A binder for this site on the bacterial UPF0102 protein EDM80_01925 faces a mixed chemical problem. Exposed hydrophobic side chains lie among acidic and basic ones, so the binder has to cover the greasy surface without burying charges that lack a partner. We begin with a helical minibinder of 94 residues. All structures and binding outcomes here are computed predictions; none has been measured.

Target sequence: MFLLELIESVWDEVMARLRPRRRGASPTRARGDLAEDFALEFLLQQGFTLLARNLGDERGELDLVGRQRGFDGIVVVEVRARREGGLLAPREAVNRRKQRQVVKTARRLLPRHQLHGPLRFDIVGVWLNEQHKPVRAQRFESAFK

Starting binder: SELKRRIAELKRRMYEIADVMKNLLQRINLVKRWLAYLYASADDSDGDPSKDPDVIEANIKLGELKAQLAAKLAELIATNDEYEAVKKAYEEAQ

Predicted starting complex, target first:
């Protein structure tokens, strides 16, 4: 009884978090979704647990929201794609205005979704090759406040 | 009691195993989406995506994740067997 209930809970929770890609999305949006998928797989290998993806409203959107093993709080992750061979670090690609916007959005949206606790803001950089295919990722923990 | 404490420990272990299984299932889904991308993006210059090194690597990763999931499921079942045995002993001691 308990075993079957637990297995069903695992299935239901995973299915609830698996959102279909938007149909008819532009090529640019499809490439962004792919980079975000690559970042999420990278994070999941490092003990990240996804709670929400593309959480937003008309005023702002959070790329990935989750928990990290070893941190007692909510981690908001911004995903930034860059062409391979560029010299700009992905952390530098999220300017102060964007950082403030993300923090404001998180403080507005997370309580509405019953996500409470200390906040941490990470950046994941995803490098794309000449065919716009993700080839590697790097994580910058506690990249901004 | 000691039996009641053991029941709580086993339940906690089962929840922890379930969390690992959730992670593995999410990663399996992402690898499947990556494979779908690779197949859809093939332009037929090679003629066979199944020989693409990226596809081969992704299929290896998929097999590894599925094996890990199967191992965790076996661990969950074994932990549940112990949980049921201890729960029965506790109920008989009441």
């Amino acid at each position: 009884m308990f075993l079957l209930e637990l297995i069903e809970s695992v299935w239901d929770e995973v299915m609830a978090r698996l959102r279909p890609r938007r149909r008819g999305a532009s090529p640019t949006r499809a490439r962004g979704d792919l980079a975000e998928d690559f970042a999420l797989e990278f994070l999941l290998q490092q003990g990240f647990t996804l709670l929400a993806r593309n959480l937003g409203d008309e005023r702002g959107e959070l790329d990935l929201v989750g928990r990290q093993r070893g941190f007692d709080g909510i981690v908001v992750v911004e995903v930034r794609a860059r062409r391979e061979g560029g010299l700009l670090a992905p952390r530098e690609a999220v300017n102060r205005r964007k950082q403030r916007q993300v923090v404001k959005t998180a403080r507005r949206l997370l309580p509405r979704h019953q996500l409470h606790g200390p906040l941490r803001f990470d950046i994941v950089g995803v490098w794309l090759n000449e065919q716009h295919k993700p080839v590697r990722a790097q994580r910058f923990e506690s990249a901004f406040k | 009691s000691e039996l009641k404490r053991r029941i709580a420990e086993l339940k906690r272990r089962m929840y922890e195993i379930a969390d690992v299984m959730k992670n593995l299932l999410q990663r399996i889904n992402l690898v499947k989406r990556w494979l779908a991308y690779l197949y859809a993006s093939a332009d037929d210059s090679d003629g066979d995506p199944s020989k693409d090194p990226d596809v081969i690597e992704a299929n290896i990763k998929l097999g590894e994740l599925k094996a890990q999931l199967a191992a965790k499921l076996a661990e969950l079942i074994a932990t549940n067997d112990e949980y049921e045995a201890v729960k029965k002993a506790y109920e008989e001691a009441q």

The binder's first helix makes most of the contacts, with support from the second. Each design mutates the template, meaning the best binder so far, and replaces it only if predicted to bind more tightly.

## Design 1: Leu30Asn

Binder Leu30, in the first helix, rests against target Asp37, Leu40 and Glu41. Leu30Asn is predicted to weaken binding greatly, and no reliable bound arrangement emerges. An amide might seem suited to acidic neighbours, but leucine probably serves to cover target Leu40 and the carbon stems of those acids, which a polar group does poorly.

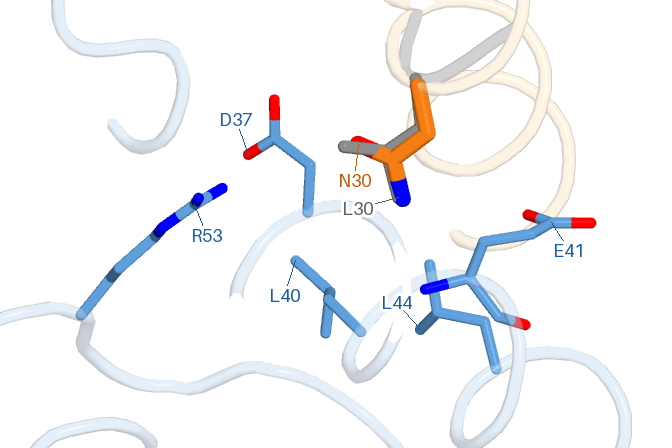
Leu30Asn overlaid on the template's pose near target Asp37, Leu40 and Glu41, with the old side chain gray, the new one orange and target residues blue. Dashes in these pictures mark polar contacts in a single prediction; the description keeps to bonds found in a majority of the models.

## Design 2: Gln26Met and Arg27Gln

In the first helix, binder Gln26 grazes target Val14, Arg17, Leu44 and Leu50, while binder Arg27 lies against target Leu44 and Gln45 and forms a salt bridge with Glu41. With Gln26Met and Arg27Gln, the binder is predicted to bind much more weakly. Its placement becomes uncertain. Loss of the salt bridge is a plausible cause, but this design cannot separate the two mutations.

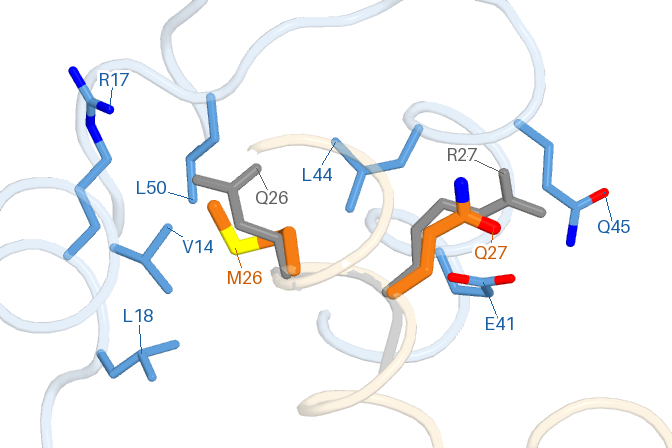
Gln26Met and Arg27Gln overlaid on the template's pose, with target Val14, Glu41, Leu44 and Leu50.

## Design 3: Asn80Arg

Asn80Arg alters a second-helix residue that contacts target Leu3. The mutation is predicted to weaken binding. The arginine only brushes target Leu4, and the binder shifts: it gains contacts around target Leu44, Thr49 and Leu50 but loses some with Phe2 and Leu6. A long, charged side chain probably sits badly against this hydrophobic end of the target.

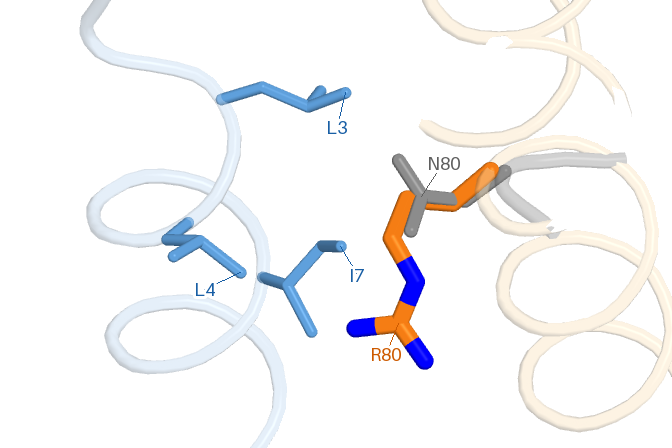
Asn80Arg near target Leu3, Leu4 and Ile7, with the template overlaid on the new pose.

## Design 4: Leu30Tyr

Leu30Tyr puts an aromatic ring where leucine meets target Asp37, Leu40 and Glu41. This design is predicted to bind far more weakly and has no well-defined docking position. Tyrosine offers ample nonpolar surface, so the trouble may be its bulk, shape or hydroxyl.

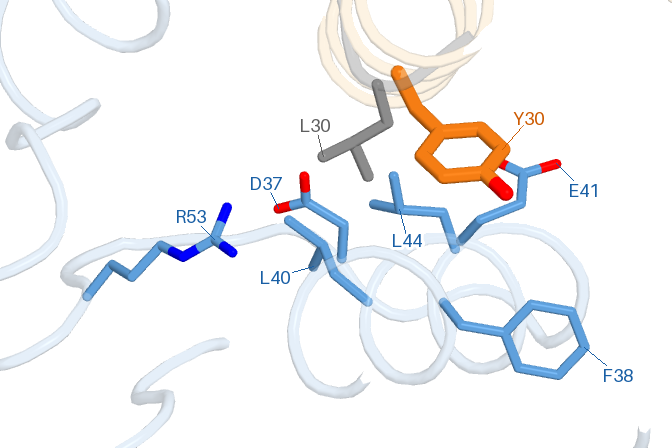
Leu30Tyr among target Asp37, Phe38, Leu40 and Glu41.

## Design 5: Ala18Met and Asn80Phe

Binder Ala18, in the first helix, touches target Leu6, and binder Asn80 touches target Leu3. Ala18Met and Asn80Phe add hydrophobic bulk at both places. Together they are predicted to weaken binding severely, leaving no trustworthy model of the complex. Even a hydrophobic match needs room, and either larger side chain could hold the helices apart.

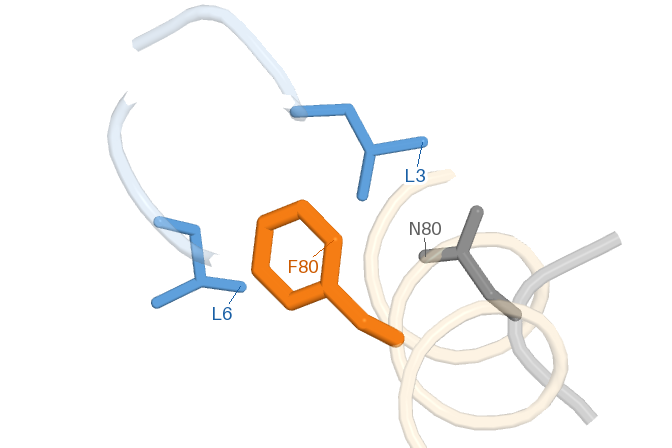
Asn80Phe beside target Leu3 and Leu6.

## Design 6: Trp34Tyr

Trp34Tyr shrinks a first-helix aromatic that lies on target Leu34, Lys133 and Pro134. Predicted binding is about the same, so the template stays. Tyrosine keeps only target Leu34, and binder Arg27 and Tyr37 lose touch with target Gln45 and Lys133, respectively. The full reach of tryptophan appears dispensable.

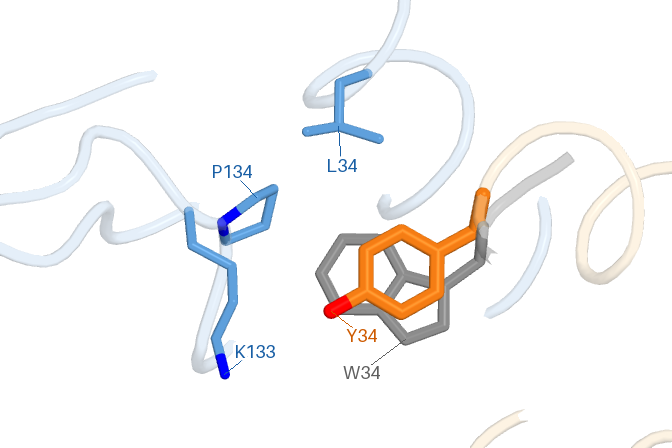
Trp34Tyr with target Leu34, Lys133 and Pro134.

## Design 7: Arg27Ala and Asn29Lys

Arg27Ala removes the side chain that pairs with target Glu41 and covers Leu44 and Gln45, while Asn29Lys changes a first-helix residue next to target Leu18. The resulting binder is predicted to bind much more weakly and cannot be placed with confidence. Both designs lacking binder Arg27 fare badly, which suggests that it matters. Neither isolates it, however, and a new charge beside target Leu18 could also be costly.

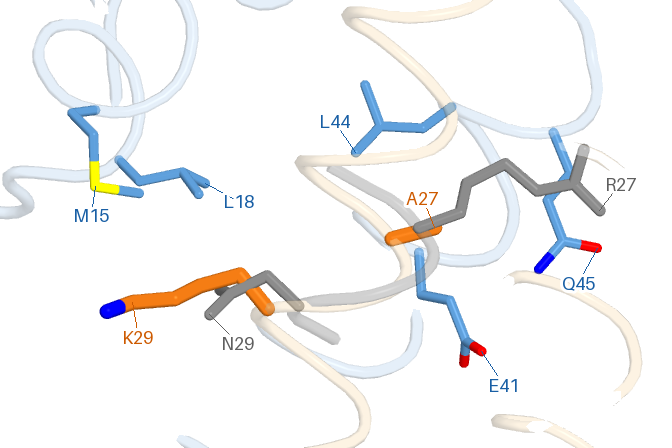
Arg27Ala and Asn29Lys with target Leu18, Glu41, Leu44 and Gln45.

## Design 8: Met14Leu and Tyr37Glu

These mutations lie far apart on the first helix. Binder Met14 nestles among target Phe2, Leu3 and Leu6, and binder Tyr37 leans on target Leu34 and Lys133. Met14Leu with Tyr37Glu is predicted to weaken binding sharply, and the bound geometry is unresolved. Branched leucine may fit less well than flexible methionine, or glutamate may give up more in ring packing than it gains near the lysine.

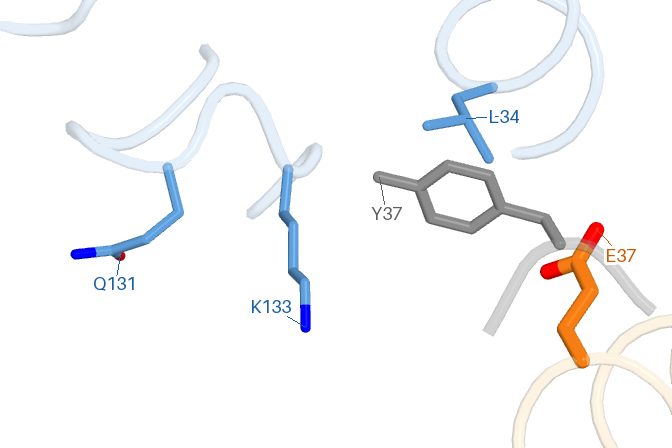
Tyr37Glu near target Leu34, Gln131 and Lys133.

## Design 9: Leu30His

Leu30His offers a small polar ring in place of the leucine against target Asp37, Leu40 and Glu41. Binding is predicted to weaken greatly, with no dependable pose. Asparagine, tyrosine and histidine differ in size, but each has a flat group bearing polar atoms. The simplest inference is that this spot favors leucine's aliphatic character and shape.

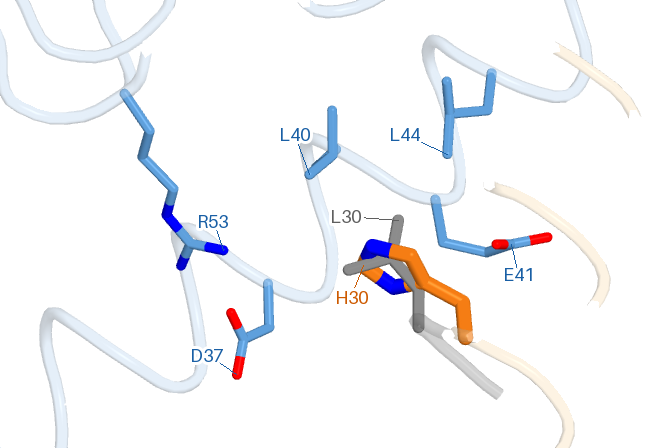
Leu30His with target Asp37, Leu40, Glu41 and Leu44.

## Design 10: Lys61His

Binder Lys61, in the second helix, makes only glancing contact with target Glu41. Lys61His is predicted to strengthen binding, and this design becomes the template.

The histidine hydrogen-bonds to target Glu41. Elsewhere, binder Val31 settles against that same glutamate, binder Gln26 meets target Val14, and binder Arg33 hydrogen-bonds to the backbone of target Arg19. A compact ring may hold its donor in place better than a mobile lysine can, even though lysine has the complementary charge.

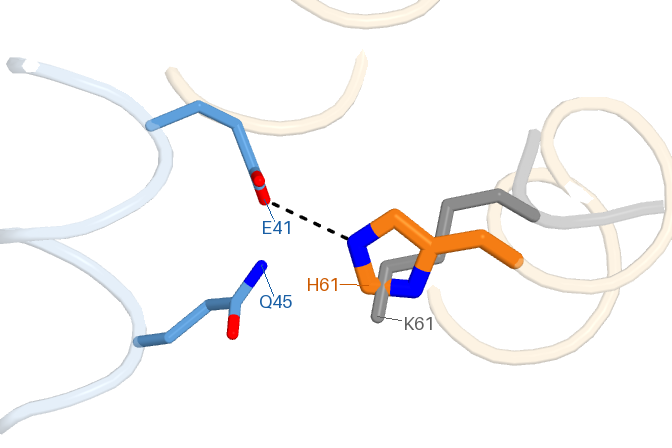
Lys61His beside target Glu41 and Gln45.

## Design 11: Trp34Arg and Asp54Tyr

Trp34Arg replaces the ring on target Leu34, Lys133 and Pro134, and Asp54Tyr removes a second-helix salt bridge to target Lys133. The design is predicted to bind about as tightly as the template and is not kept.

Binder Arg34 now contacts target Phe38, binder Tyr54 contacts target Val135, and Asp52 in the binder's loop takes over the salt bridge. Meanwhile, binder Arg33 loses its backbone hydrogen bond and binder Tyr37 leaves target Lys133. Gains and losses may simply cancel.

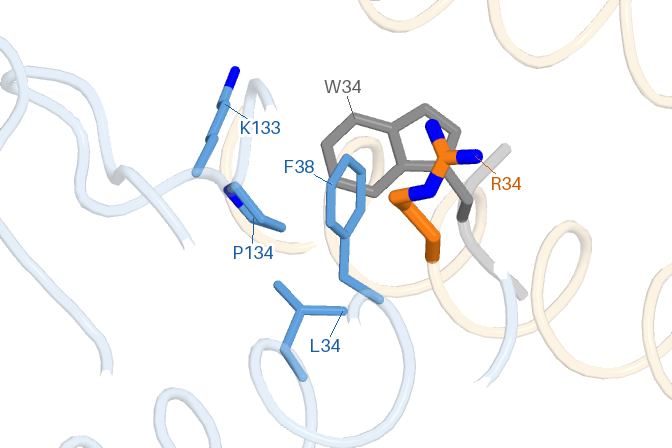
Trp34Arg with target Leu34, Phe38, Lys133 and Pro134.

## Design 12: Leu65Asn

Leu65Asn changes a second-helix leucine that scarcely reaches target Glu41. The mutant is predicted to bind more weakly. Asparagine finds no lasting partner on the target, and although some contacts form elsewhere, binder His61 loses its hydrogen bond, Val31 its packing on target Glu41, and Gln26 its packing on target Val14. The leucine probably acts indirectly, by positioning its neighbours.

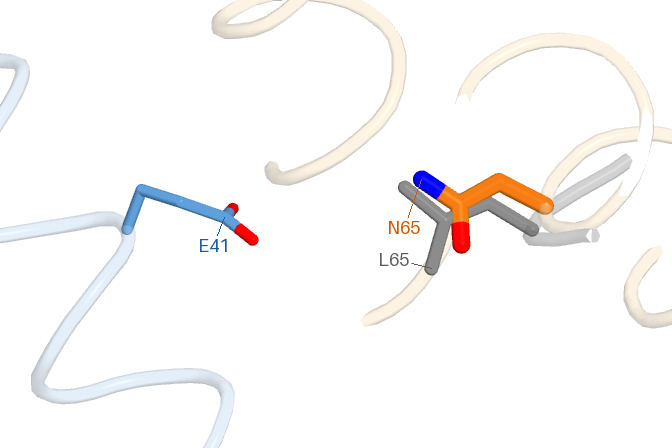
Leu65Asn near target Glu41.

## Design 13: Arg33Phe

Binder Arg33, in the first helix, forms a salt bridge with target Asp37 and a hydrogen bond to the backbone of target Arg19, while lying near the like charge of target Arg53. Arg33Phe is predicted to weaken binding greatly. The ring merely skims target Arg21 and Asp37, and binder Val31 parts from target Glu41. Arginine's polar interactions appear to be worth much more than any repulsion it suffers.

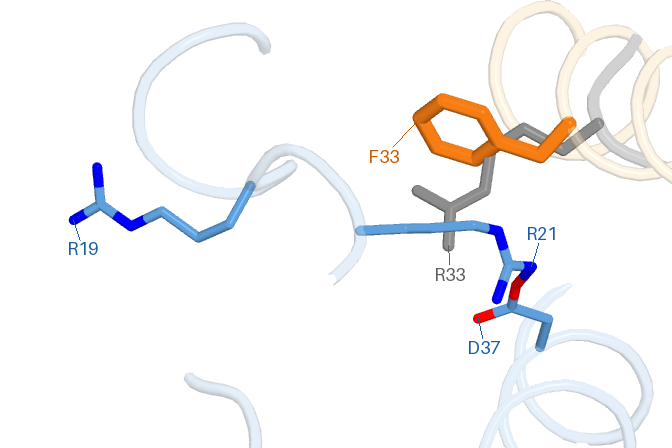
Arg33Phe with target Arg19, Arg21 and Asp37.

## Design 14: Tyr37Trp

Tyr37Trp enlarges the binder ring that rests on target Leu34 and Lys133. The mutation leaves predicted binding essentially unchanged and is not carried forward. Tryptophan touches the same partners, so its extra surface probably finds little more to cover.

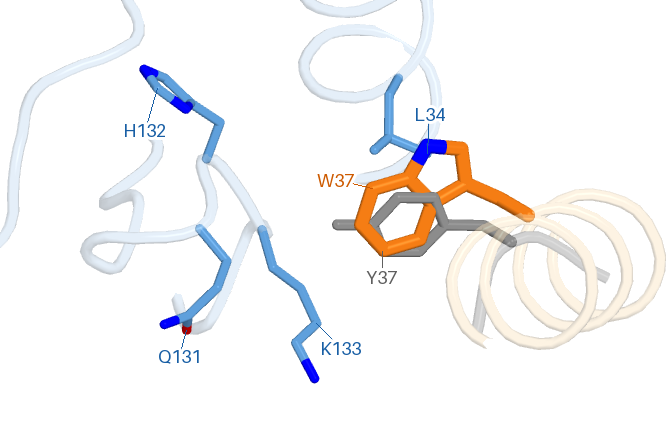
Tyr37Trp beside target Leu34 and Lys133.

## Design 15: Gln26Met and Asp54Tyr

In the template, binder Gln26 contacts target Val14, and binder Asp54 pairs with target Lys133. With Gln26Met and Asp54Tyr, the design is predicted to bind much more tightly, and both mutations enter the template.

Methionine reaches target Val14, Arg17, Leu18, Leu44 and Leu50, and binder Leu25 gains target Trp11. As in design 11, the tyrosine meets target Val135 while binder Asp52 pairs with target Lys133. A flexible nonpolar chain plausibly suits the largely hydrophobic pocket better than an amide does, though this comparison alone cannot divide the credit. Gln26Met also appeared in design 2, so suspicion there falls more heavily on Arg27Gln.

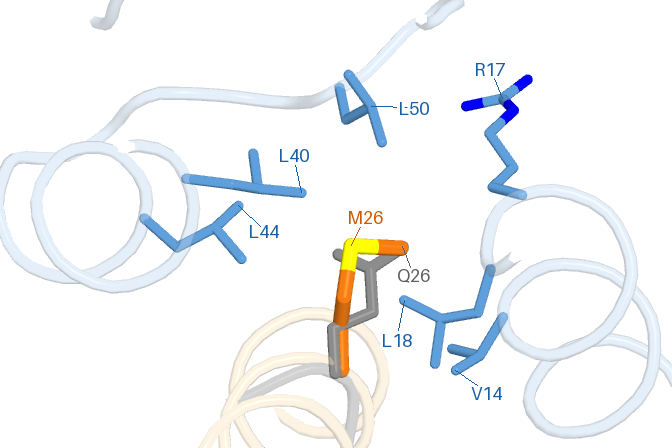
Gln26Met among target Val14, Arg17, Leu18, Leu44 and Leu50.

## Design 16: Asn29Phe

Asn29Phe puts a hydrophobic ring where asparagine touches target Leu18. The binder is predicted to bind about as tightly as before, and the template stands. Phenylalanine spreads over target Trp11, Met15 and Leu18, but binder Met26 loses its contact with that leucine. The two side chains may compete for the same surface.

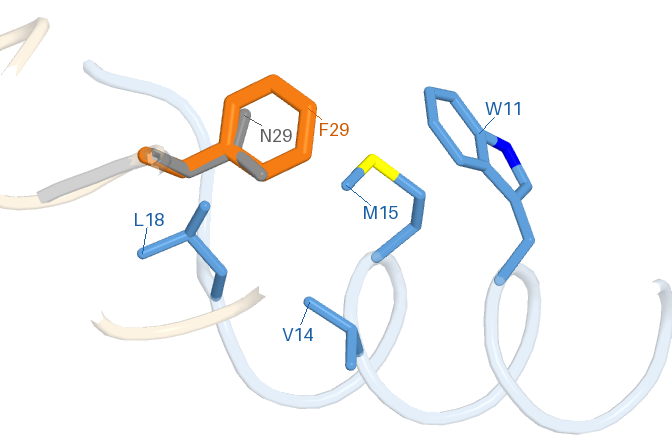
Asn29Phe with target Trp11, Val14, Met15 and Leu18.

## Design 17: Ser41Asp

Binder Ser41, late in the first helix, lies just within reach of target Lys133. Ser41Asp makes no appreciable difference to predicted binding and is set aside. Aspartate does form a salt bridge with the lysine, while binder Tyr54 gains contact with that lysine and binder Leu76 with target Leu6. The added contacts do not explain the outcome; perhaps a lysine already paired with binder Asp52 gains little from another acid.

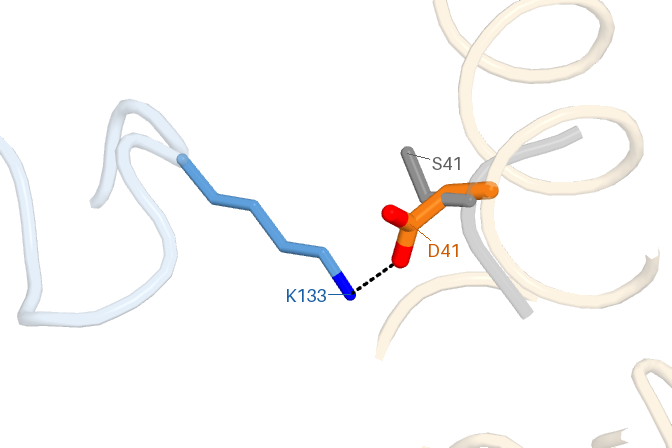
Ser41Asp beside target Lys133.

## Design 18: Trp34Arg

Trp34Arg now comes alone, replacing the tryptophan on target Leu34, Lys133 and Pro134. It is predicted to strengthen binding and joins the template.

Arginine lies along target Leu34 and Phe38. Binder Tyr54 now packs against target Lys133 and Pro134 and hydrogen-bonds to the proline's backbone. Removing the bulky ring may let the tyrosine settle onto this loop. The same pair of residues made no such loop contacts in design 11, so the surrounding sequence seems to matter.

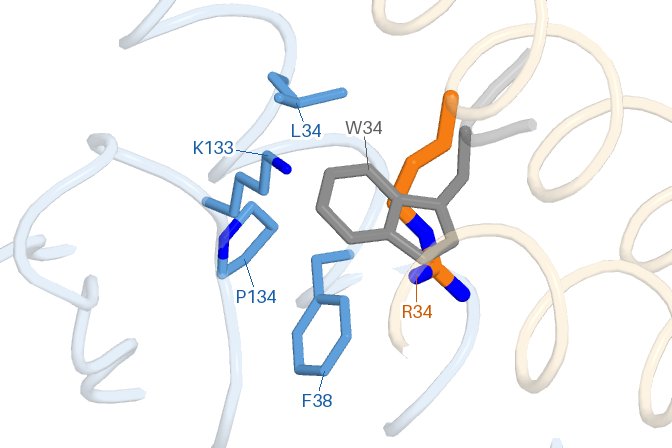
Trp34Arg among target Leu34, Phe38, Lys133 and Pro134.

## What the target asks of a binder

Design 18 is the best overall. It carries Gln26Met, Trp34Arg, Asp54Tyr and Lys61His, has a confidently modelled interface, and is predicted to bind much more tightly than the starting binder. It differs from design 11 only by Gln26Met, which points to a large contribution from methionine in this background.

Final binder: SELKRRIAELKRRMYEIADVMKNLLMRINLVKRRLAYLYASADDSDGDPSKDPYVIEANIHLGELKAQLAAKLAELIATNDEYEAVKKAYEEAQ

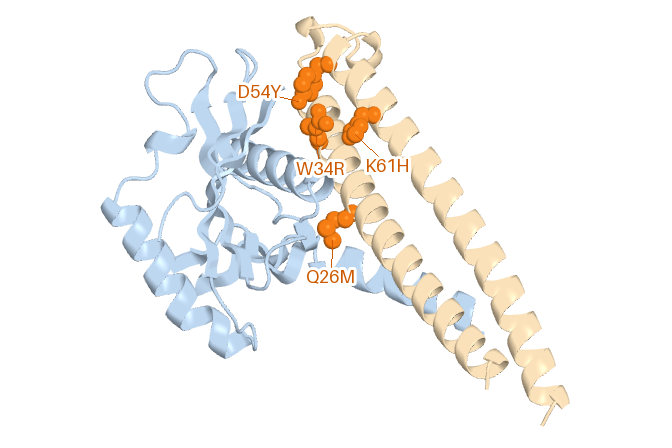
The final complex, with the target pale blue, the binder pale orange and the side chains that differ from the start as orange spheres.

The predictions favor an aliphatic centre, with binder Met26 among target Val14, Leu18, Leu44 and Leu50, and binder Leu30 over target Leu40. Around it, they favor partners for the target's acids: binder Arg33 for target Asp37, and binder His61 and probably Arg27 for target Glu41, with binder Leu65 in support.

At one end, the preferred arrangement has binder Tyr54 on target Lys133 to Val135, binder Asp52 paired with the lysine, and binder Arg34 along target Leu34 and Phe38. Tyrosine and tryptophan serve about equally at binder position 37. At the other end, binder Met14, Tyr15, Ala18, Leu76 and Asn80 cover target Phe2, Leu3 and Leu6, and the designs that add bulk there are predicted to bind more weakly.

The predictions argue against polar side chains at binder position 30, arginine at 80, and giving up the arginines at 27 and 33 or the leucine at 65. They offer little reward for an extra ring at 29 or an extra acid at 41, where the target surface already has a partner.